# A minibinder for the strand edge and helices of a BolA protein

An arginine stands out from a helix of the target, a bacterial BolA family transcriptional regulator. Near it lie an exposed strand edge and, beyond that, a cluster of histidines. An 82-residue minibinder was modelled against this surface.

Target sequence: MTEHKTQLSRASRIETQLRELFSPVHFVLTDQSSQHAGHAGARPGGETHYHLSMHAAAFQGLSRVARQRLVYDALREEFDTGLHALTLDLKEAAGA

Starting binder: QEPLSPEELERAARKAIRYGERELKRLYGKSDPIEVVVVDKAWPNDPSNRVASVLFRLISSSGKVRPVTLILGEELVKSILQ

The two are predicted to dock like this:
Amino acid sequence: MTEHKTQLSRASRIETQLRELFSPVHFVLTDQSSQHAGHAGARPGGETHYHLSMHAAAFQGLSRVARQRLVYDALREEFDTGLHALTLDLKEAAGA
Amino acid sequence: QEPLSPEELERAARKAIRYGERELKRLYGKSDPIEVVVVDKAWPNDPSNRVASVLFRLISSSGKVRPVTLILGEELVKSILQ
Repeated sequence: MTEHKTQLSRASRIETQLRELFSPVHFVLTDQSSQHAGHAGARPGGETHYHLSMHAAAFQGLSRVARQRLVYDALREEFDTGLHALTLDLKEAAGA
Repeated sequence: QEPLSPEELERAARKAIRYGERELKRLYGKSDPIEVVVVDKAWPNDPSNRVASVLFRLISSSGKVRPVTLILGEELVKSILQ
């Protein structure tokens, strides 16, 4: 053990970043890593599979691909460091 | 890194679809059975786009529709092709 380290989870980092960037009116992030490990508790830490439901005004008028690109761009570092799969339910805010 | 052949893309797409269907049924199908329909898919085809995506439509028993996108990071895309 040779490193001091930030205790922030991937979920916390994602939530903080996306709330700052999109100011969503609805945000639910679900860690699904244990459901895909094959064994309950077999993978230490997990933090590899998530589902995001987010509604934000920033998505108004954007195609689904454009919305997902905004989220991917915001989370690029997470994908680079172990985020394997992210399912996205991205909606505009009601009425725009 | 290496370009995916059409055959590799097809295999990866089928595996990603099965993965997404299972995950989304677990997440959204617990209290109300859902049908998962594939609407579109996009695979990495240039250096600026290193992720694969699959667009699903989840249809509840009452007929409500929820669109959901799966994004797969580069490592999982490689693993799917194994």

All structures were computed, and each outcome came from comparing the scores of predicted interfaces, with nothing measured. Every variant was built on the parent, the best design up to that point, and compared with it.

At the start, the binder's third strand paired with target Leu86 and Leu88. Its first helix faced target His36, His49 and His51, while its second strand reached target Arg64 and Gln68.

## The strand edge and its flanks

The first substitution, Leu76Glu, replaced a leucine in the binder's second helix that rested against target His84. The variant was level with the parent by the score and was not kept. Glutamate preserved the packing and added a hydrogen bond to His84. Exposed hydrogen bonds compete with water, which may explain why this one brought no gain.

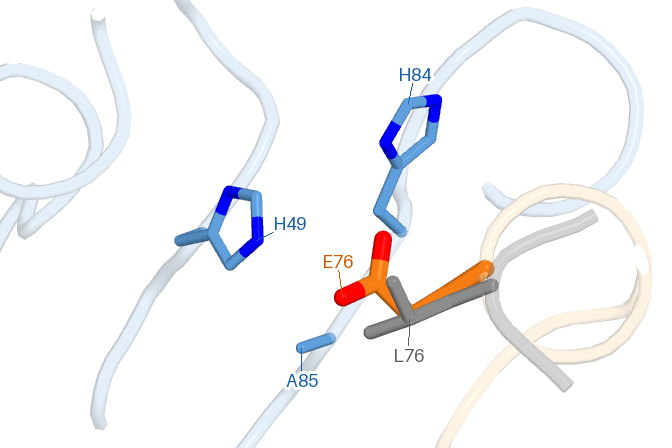
Leu76Glu near target His49, His84 and Ala85, with the old side chain in gray, the new one in orange and target residues in blue. Dashes in these pictures mark polar contacts in a single prediction; some don't hold up in repeat predictions, and the text doesn't count them.

Leu70Phe enlarged a residue in the binder's third strand that lay against target Thr87. By the score, the result was inferior. No reliable binding arrangement was predicted, so contacts offered no explanation, though a rigid ring may fit poorly beside the paired strands.

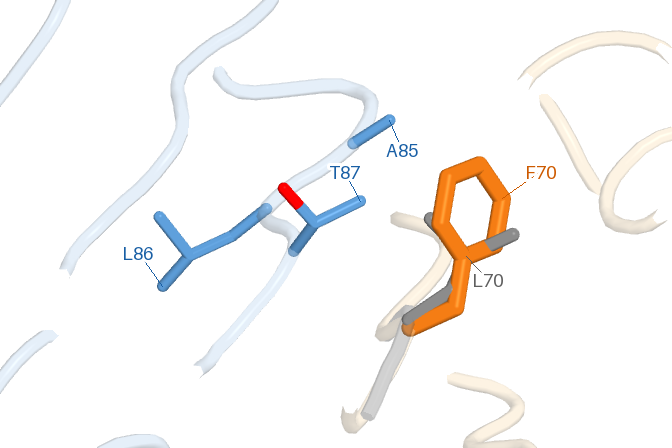
Leu70Phe beside target Ala85, Leu86 and Thr87.

Glu23Trp/Leu24Tyr/Val68Arg changed two residues in the binder's first helix and one in its third strand. Glu23 had touched target His36, and both Leu24 and Val68 had touched target Thr87. This variant also scored as inferior, and its placement on the target was uncertain. Three larger side chains may have crowded the interface, but none could be blamed individually.

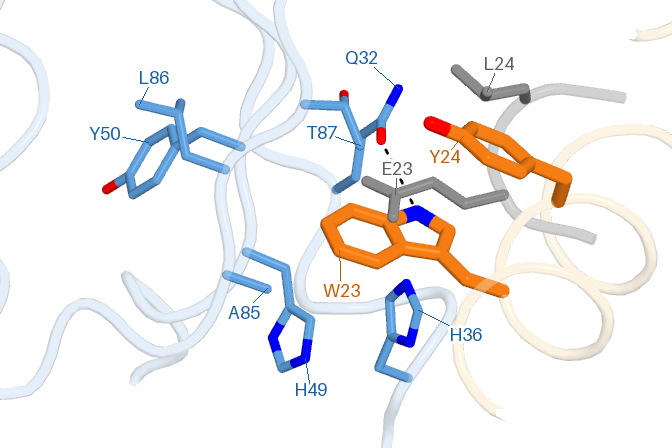
Glu23Trp and Leu24Tyr near target His36, His49 and Thr87.

Thr69Asp altered a third-strand residue that hydrogen-bonded to target Gln68 and paired through its backbone with target Leu88. The variant was superior by the score and became the parent. Aspartate kept both interactions, packed against Gln68 and formed a salt bridge with target Arg64. The backbones of binder Phe56 and Val68 also gained hydrogen bonds to Arg64, and binder Leu72 met target Ala85. The negative charge probably held the flexible arginine where several partners could reach it.

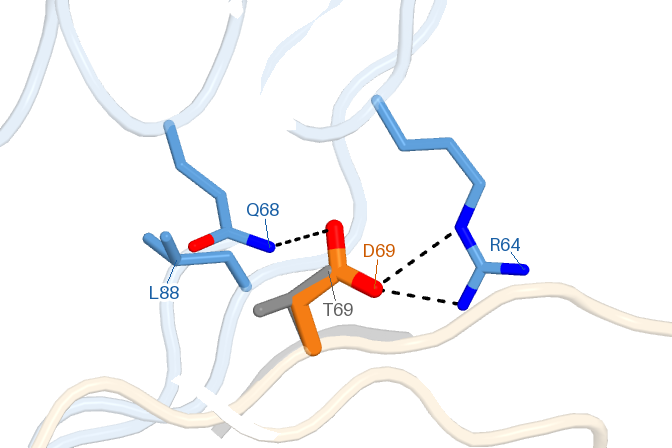
Thr69Asp with target Arg64, Gln68 and Leu88.

Tyr28Ile/Val68Asn/Ile71Lys touched three regions. Binder Tyr28 had hydrogen-bonded to target His51, the Val68 backbone had bonded to target Arg64, and Ile71 had lain among target Tyr72, Phe79 and Leu88. The score rated this variant far inferior, and the model could not place it with confidence. Putting lysine among hydrophobic residues was a plausible cause, although the other substitutions may have contributed.

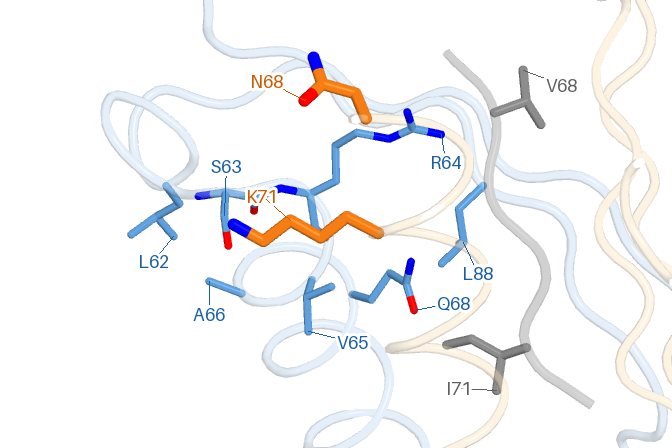
Ile71Lys and Val68Asn near target Arg64, Gln68 and Leu88, with the variant overlaid on the parent's pose.

## The arginine's helix and the histidine cluster

Leu55Thr shortened a residue in the binder's second strand that leaned on target Arg64 and Val65. It proved inferior by the score. Threonine only grazed target Arg64 and Gln68, and the backbone bonds from binder Phe56 and Val68 to Arg64 disappeared. It seemed to give up leucine's packing without supplying a polar contact in return.

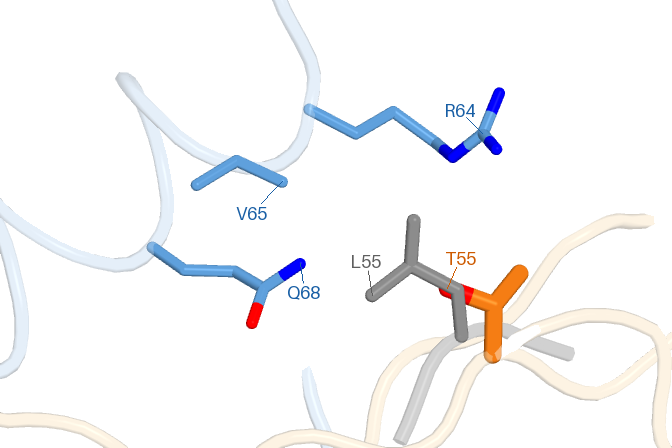
Leu55Thr facing target Arg64, Val65 and Gln68.

Glu23Tyr/Pro44Leu/Leu55Ser came next. In the parent, binder Glu23 merely brushed target Gln32, loop residue Pro44 had no consistent partner, and Leu55 lay on target Arg64 and Val65. The combination was superior by the score, and all three substitutions were carried forward.

Tyr23 spread across target His36, His49, Ala85 and Thr87. Ser55 hydrogen-bonded to target Gln68, which threonine had not done, while Leu44 still lacked a steady contact. Binder Trp43 reached target Arg69 and Tyr72, and binder Asn49 bonded to Tyr72, although binder Tyr19 left target Ala85. The gain could not be assigned to any one substitution.

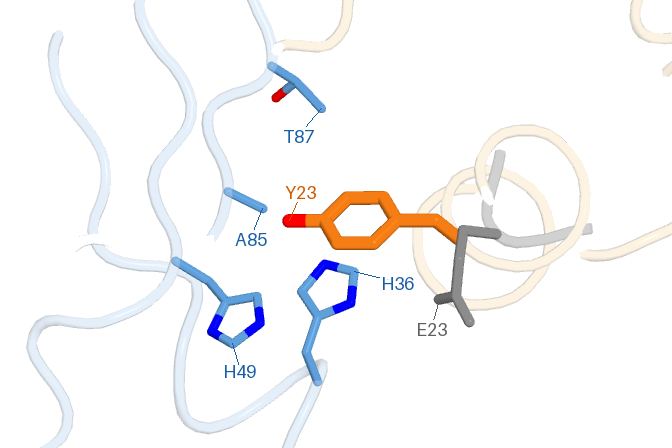
Glu23Tyr with target His36, His49, Ala85 and Thr87, the old binder overlaid on the new pose.

## The hydrophobic patch and the paired strand

Ile71Asn made a polar residue of the binder isoleucine that nestled among target Gln68, Tyr72, Phe79 and Leu88. By the score, the variant was far inferior. Asparagine retained the backbone bond to target Leu86, but its side chain packed only against Phe79. Binder Trp43 also lost its contacts, though binder Tyr19 gained some. An amide probably covered this hydrophobic patch poorly and was costly to remove from water.

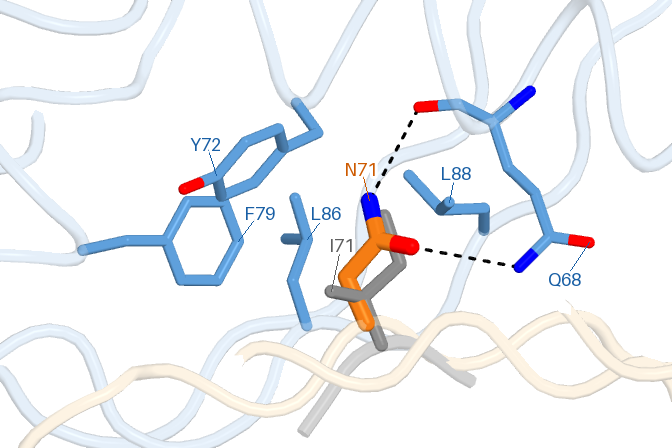
Ile71Asn among target Gln68, Tyr72, Phe79, Leu86 and Leu88.

Val51Glu placed a charge in a binder loop where valine had rested on target Tyr72. The score judged it inferior. Glutamate still touched the ring, but binder Trp43 and Asn49 lost their contacts with it, and binder Tyr23 left target Ala85. A small nonpolar group appeared to suit the tyrosine better.

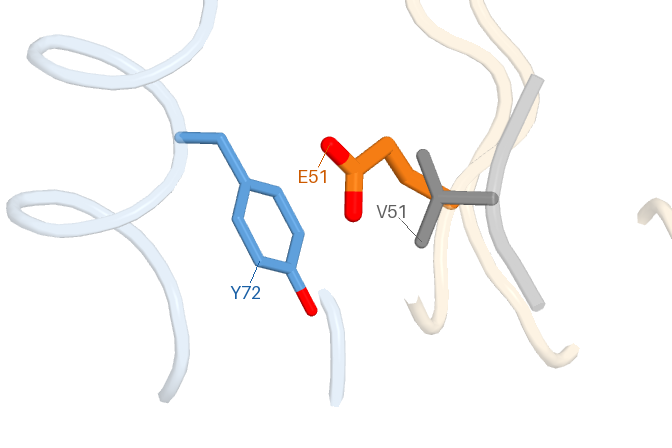
Val51Glu against target Tyr72.

Phe56Gln changed a second-strand residue whose only contact was a backbone hydrogen bond to target Arg64. This variant came out far inferior by the score. That bond vanished, as did the one between binder Asn49 and target Tyr72, while binder Glu75 gained one to target His84. Since glutamine offers the same backbone atoms, the ring may have been supporting the binder's own structure.

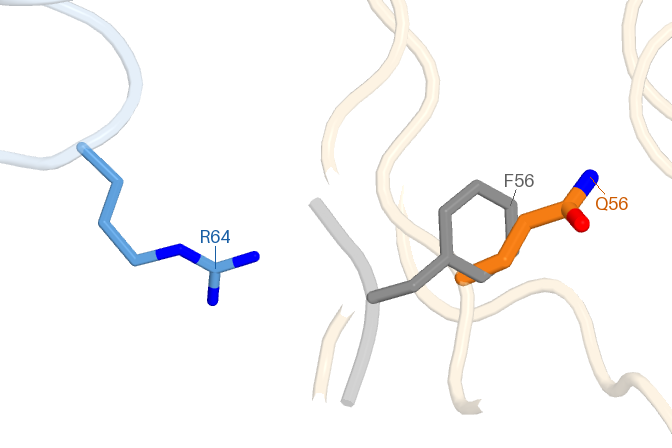
Phe56Gln near target Arg64.

Asp69Tyr replaced the binder aspartate that paired with target Arg64 and hydrogen-bonded to target Gln68. The result was far inferior by the score. Tyrosine packed against target Arg64, Gln68 and Leu88 and preserved the strand pairing, but both side-chain polar interactions were lost, along with the bond from binder Phe56 to Arg64. Together with Thr69Asp, this suggested that charge mattered more here than bulk.

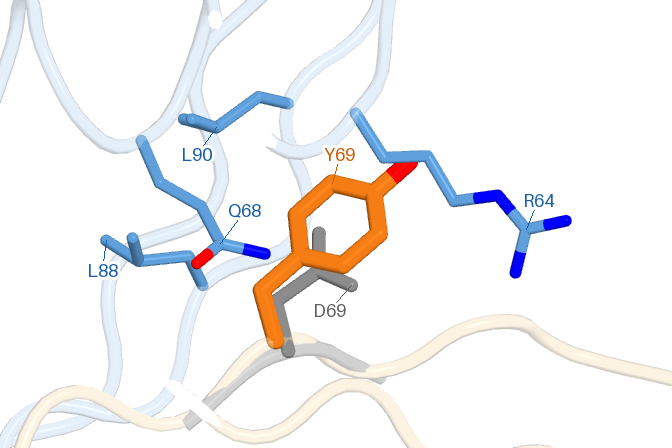
Asp69Tyr with target Arg64, Gln68 and Leu88.

Leu72Asn exchanged the third-strand leucine that touched target Ala85 for an amide. It too was far inferior by the score, and no dependable complex was predicted. One small contact hardly explained so large an effect, so the leucine may also have helped hold the binder's fold together.

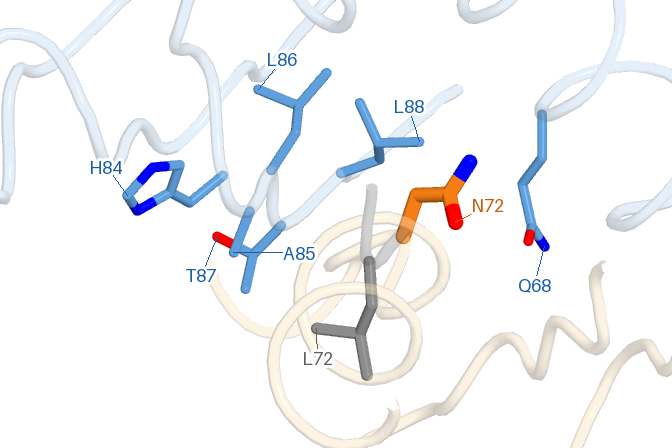
Leu72Asn near target His84, Ala85 and Leu86, with the variant overlaid on the parent's pose.

## Around His36, Tyr72 and His84

Tyr23Gln removed the binder ring that covered target His36, His49, Ala85 and Thr87. The score could scarcely tell variant from parent, and tyrosine stayed. Gln23 and binder Arg26 hydrogen-bonded to His36, and binder Tyr19 bonded to His49. These polar contacts apparently made up for the lost packing, so an aromatic residue was not essential.

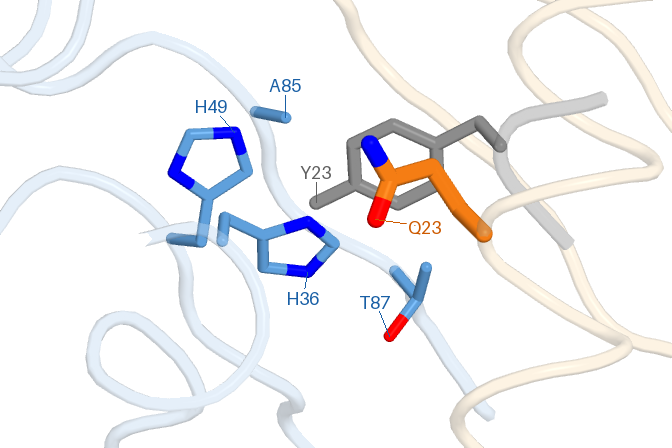
Tyr23Gln with target His36, His49, Ala85 and Thr87.

In Val51Asn/Pro67Met/Ile71Val, the binder residues replaced were the valine on target Tyr72, a proline that lightly touched target Arg64, Leu88 and Asp89, and the isoleucine in the hydrophobic patch. The variant was inferior by the score. Asn51 stayed on Tyr72 and Met67 skimmed Arg64, while Val71 kept target Tyr72 and Phe79 but no longer reached Gln68 or Leu88. Binder Phe56 lost its bond to Arg64, although binder Asp46 gained a salt bridge with target Arg69. Reduced coverage of the patch was one possible cause among several.

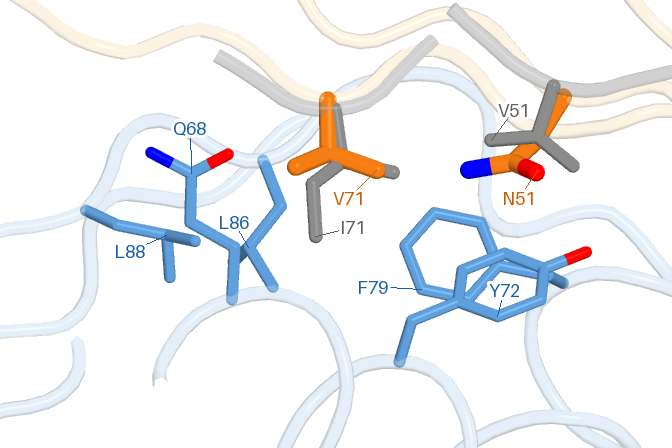
Ile71Val and Val51Asn near target Gln68, Tyr72, Phe79 and Leu88.

Tyr23Asp again replaced the binder ring lying over target His36, His49, Ala85 and Thr87. This time the score was far inferior. Aspartate touched and hydrogen-bonded to His36, but binder Leu27, Asn49 and Phe56 lost their respective contacts with target Gln32, Tyr72 and Arg64. Given that glutamine was tolerated, the shorter reach or the charge was a likelier problem than polarity alone.

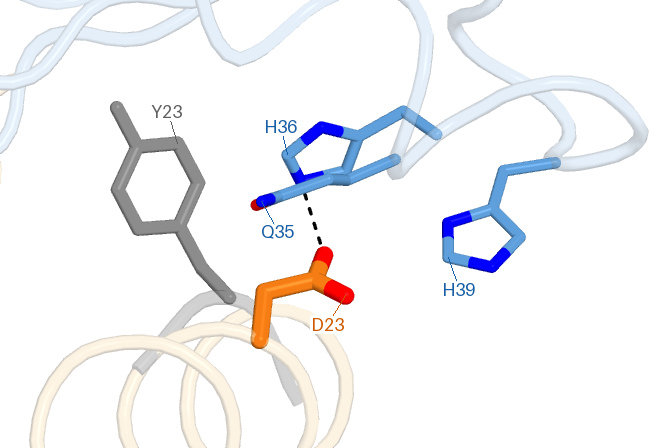
Tyr23Asp near target Gln35, His36 and His39, the old binder overlaid on the new pose.

Gly73Arg added a long side chain just after the binder's third strand, where glycine made a backbone bond to target His84. The variant scored as inferior. Arginine kept that bond and packed against His84, so the contacts did not account for the decline. The loop may favor a conformation that glycine adopts more easily.

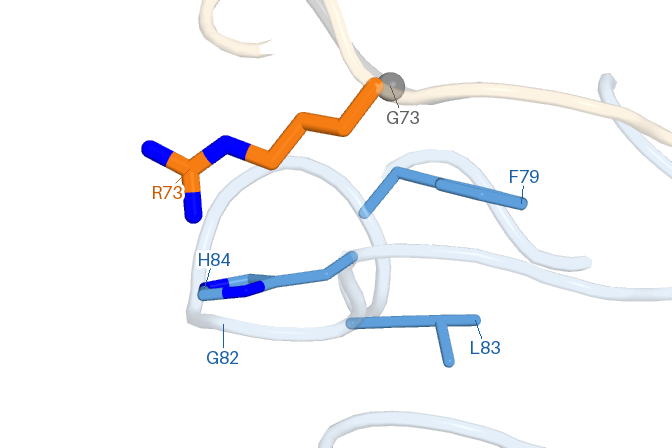
Gly73Arg near target Phe79, Leu83 and His84.

## The margins of the interface

Val39Glu changed a residue in the binder's first strand that had no steady contact with the target. The variant was far superior by the score and took over as parent. Glutamate formed a salt bridge with target Arg64, giving it a second acidic partner alongside binder Asp69. Binder Ala42 met target Val65, and the backbones of binder Trp43 and Leu44 bonded to target Arg69. Trp43 gave up its packing, and binder Asn49 its bond to target Tyr72. The new charge pair probably anchored another strand to the target helix.

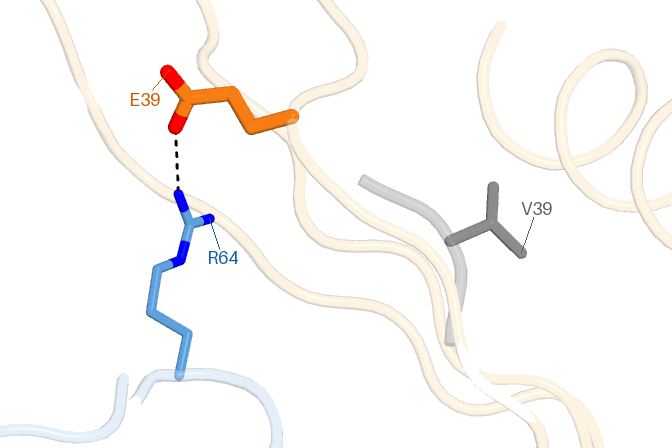
Val39Glu with target Arg64, the old binder overlaid on the new pose.

Leu76Met revisited the binder leucine resting on target His84. By the score it was essentially unchanged, and leucine was retained. Methionine made the same contact. Binder Leu44 reached target Gln68, while binder Leu70 lost target Thr87 and binder Glu75 lost its bond to His84. As with glutamate, the position seemed indifferent to the exchange.

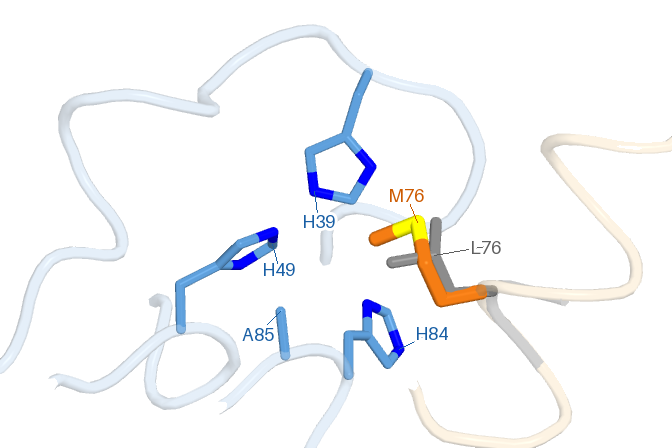
Leu76Met near target His49, His84 and Ala85.

Ala16Val enlarged a residue in the binder's first helix that made no regular contact with the target. The score rated the variant superior, and it was kept. Valine did not contact the target either, but binder Tyr28 gained a hydrogen bond to target Thr87. The effect was presumably indirect, perhaps through the packing of the helix within the binder.

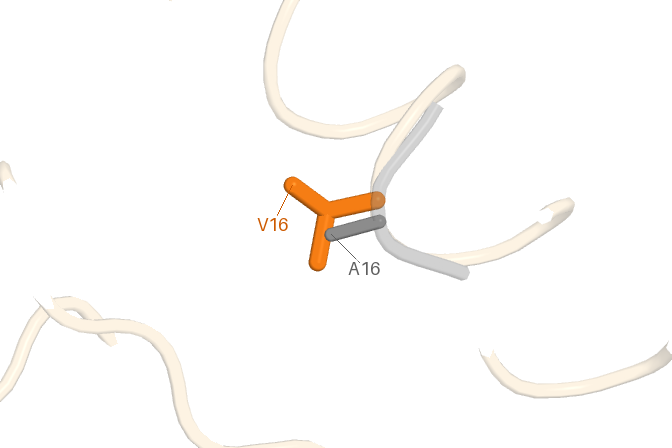
Ala16Val, with no target residue close enough to be drawn.

## The whole interface

That last variant was the best overall, far superior to the starting binder by the score and with a confidently predicted interface. It carried Ala16Val/Glu23Tyr/Val39Glu/Pro44Leu/Leu55Ser/Thr69Asp.

Final binder: QEPLSPEELERAARKVIRYGERYLKRLYGKSDPIEVVVEDKAWLNDPSNRVASVSFRLISSSGKVRPVDLILGEELVKSILQ

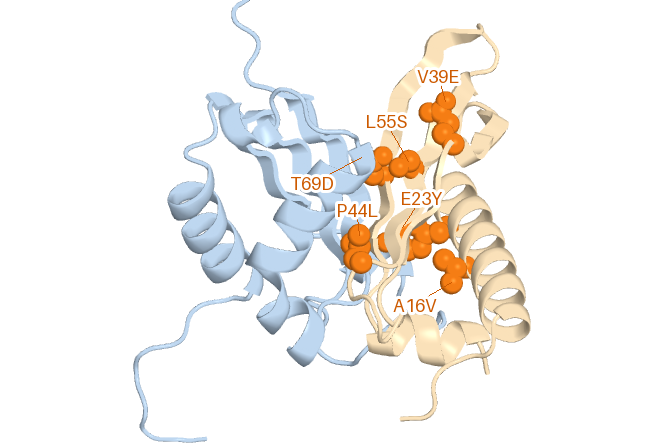
The final complex, with the target in pale blue, the binder in pale orange and side chains that differ from the start as orange spheres.

The predictions favored acidic side chains at binder positions 39 and 69, both paired with target Arg64. They also favored a third strand bonded to target Leu86 and Leu88, with isoleucine at position 71 covering the patch around target Phe79. Leucines at binder positions 70 and 72, Phe56, Gly73 and Val51 were each preferred to the alternatives tried, and valine was preferred to alanine at position 16.

Binder position 23 accepted tyrosine or glutamine against the histidine cluster, and position 76 accepted leucine, methionine or glutamate. Serine at position 55 reached target Gln68, though it was tried only in combination.

The models argued most strongly against polar replacements for binder Phe56, Ile71 and Leu72, against aspartate at position 23, and against trading the charge of Asp69 for a ring.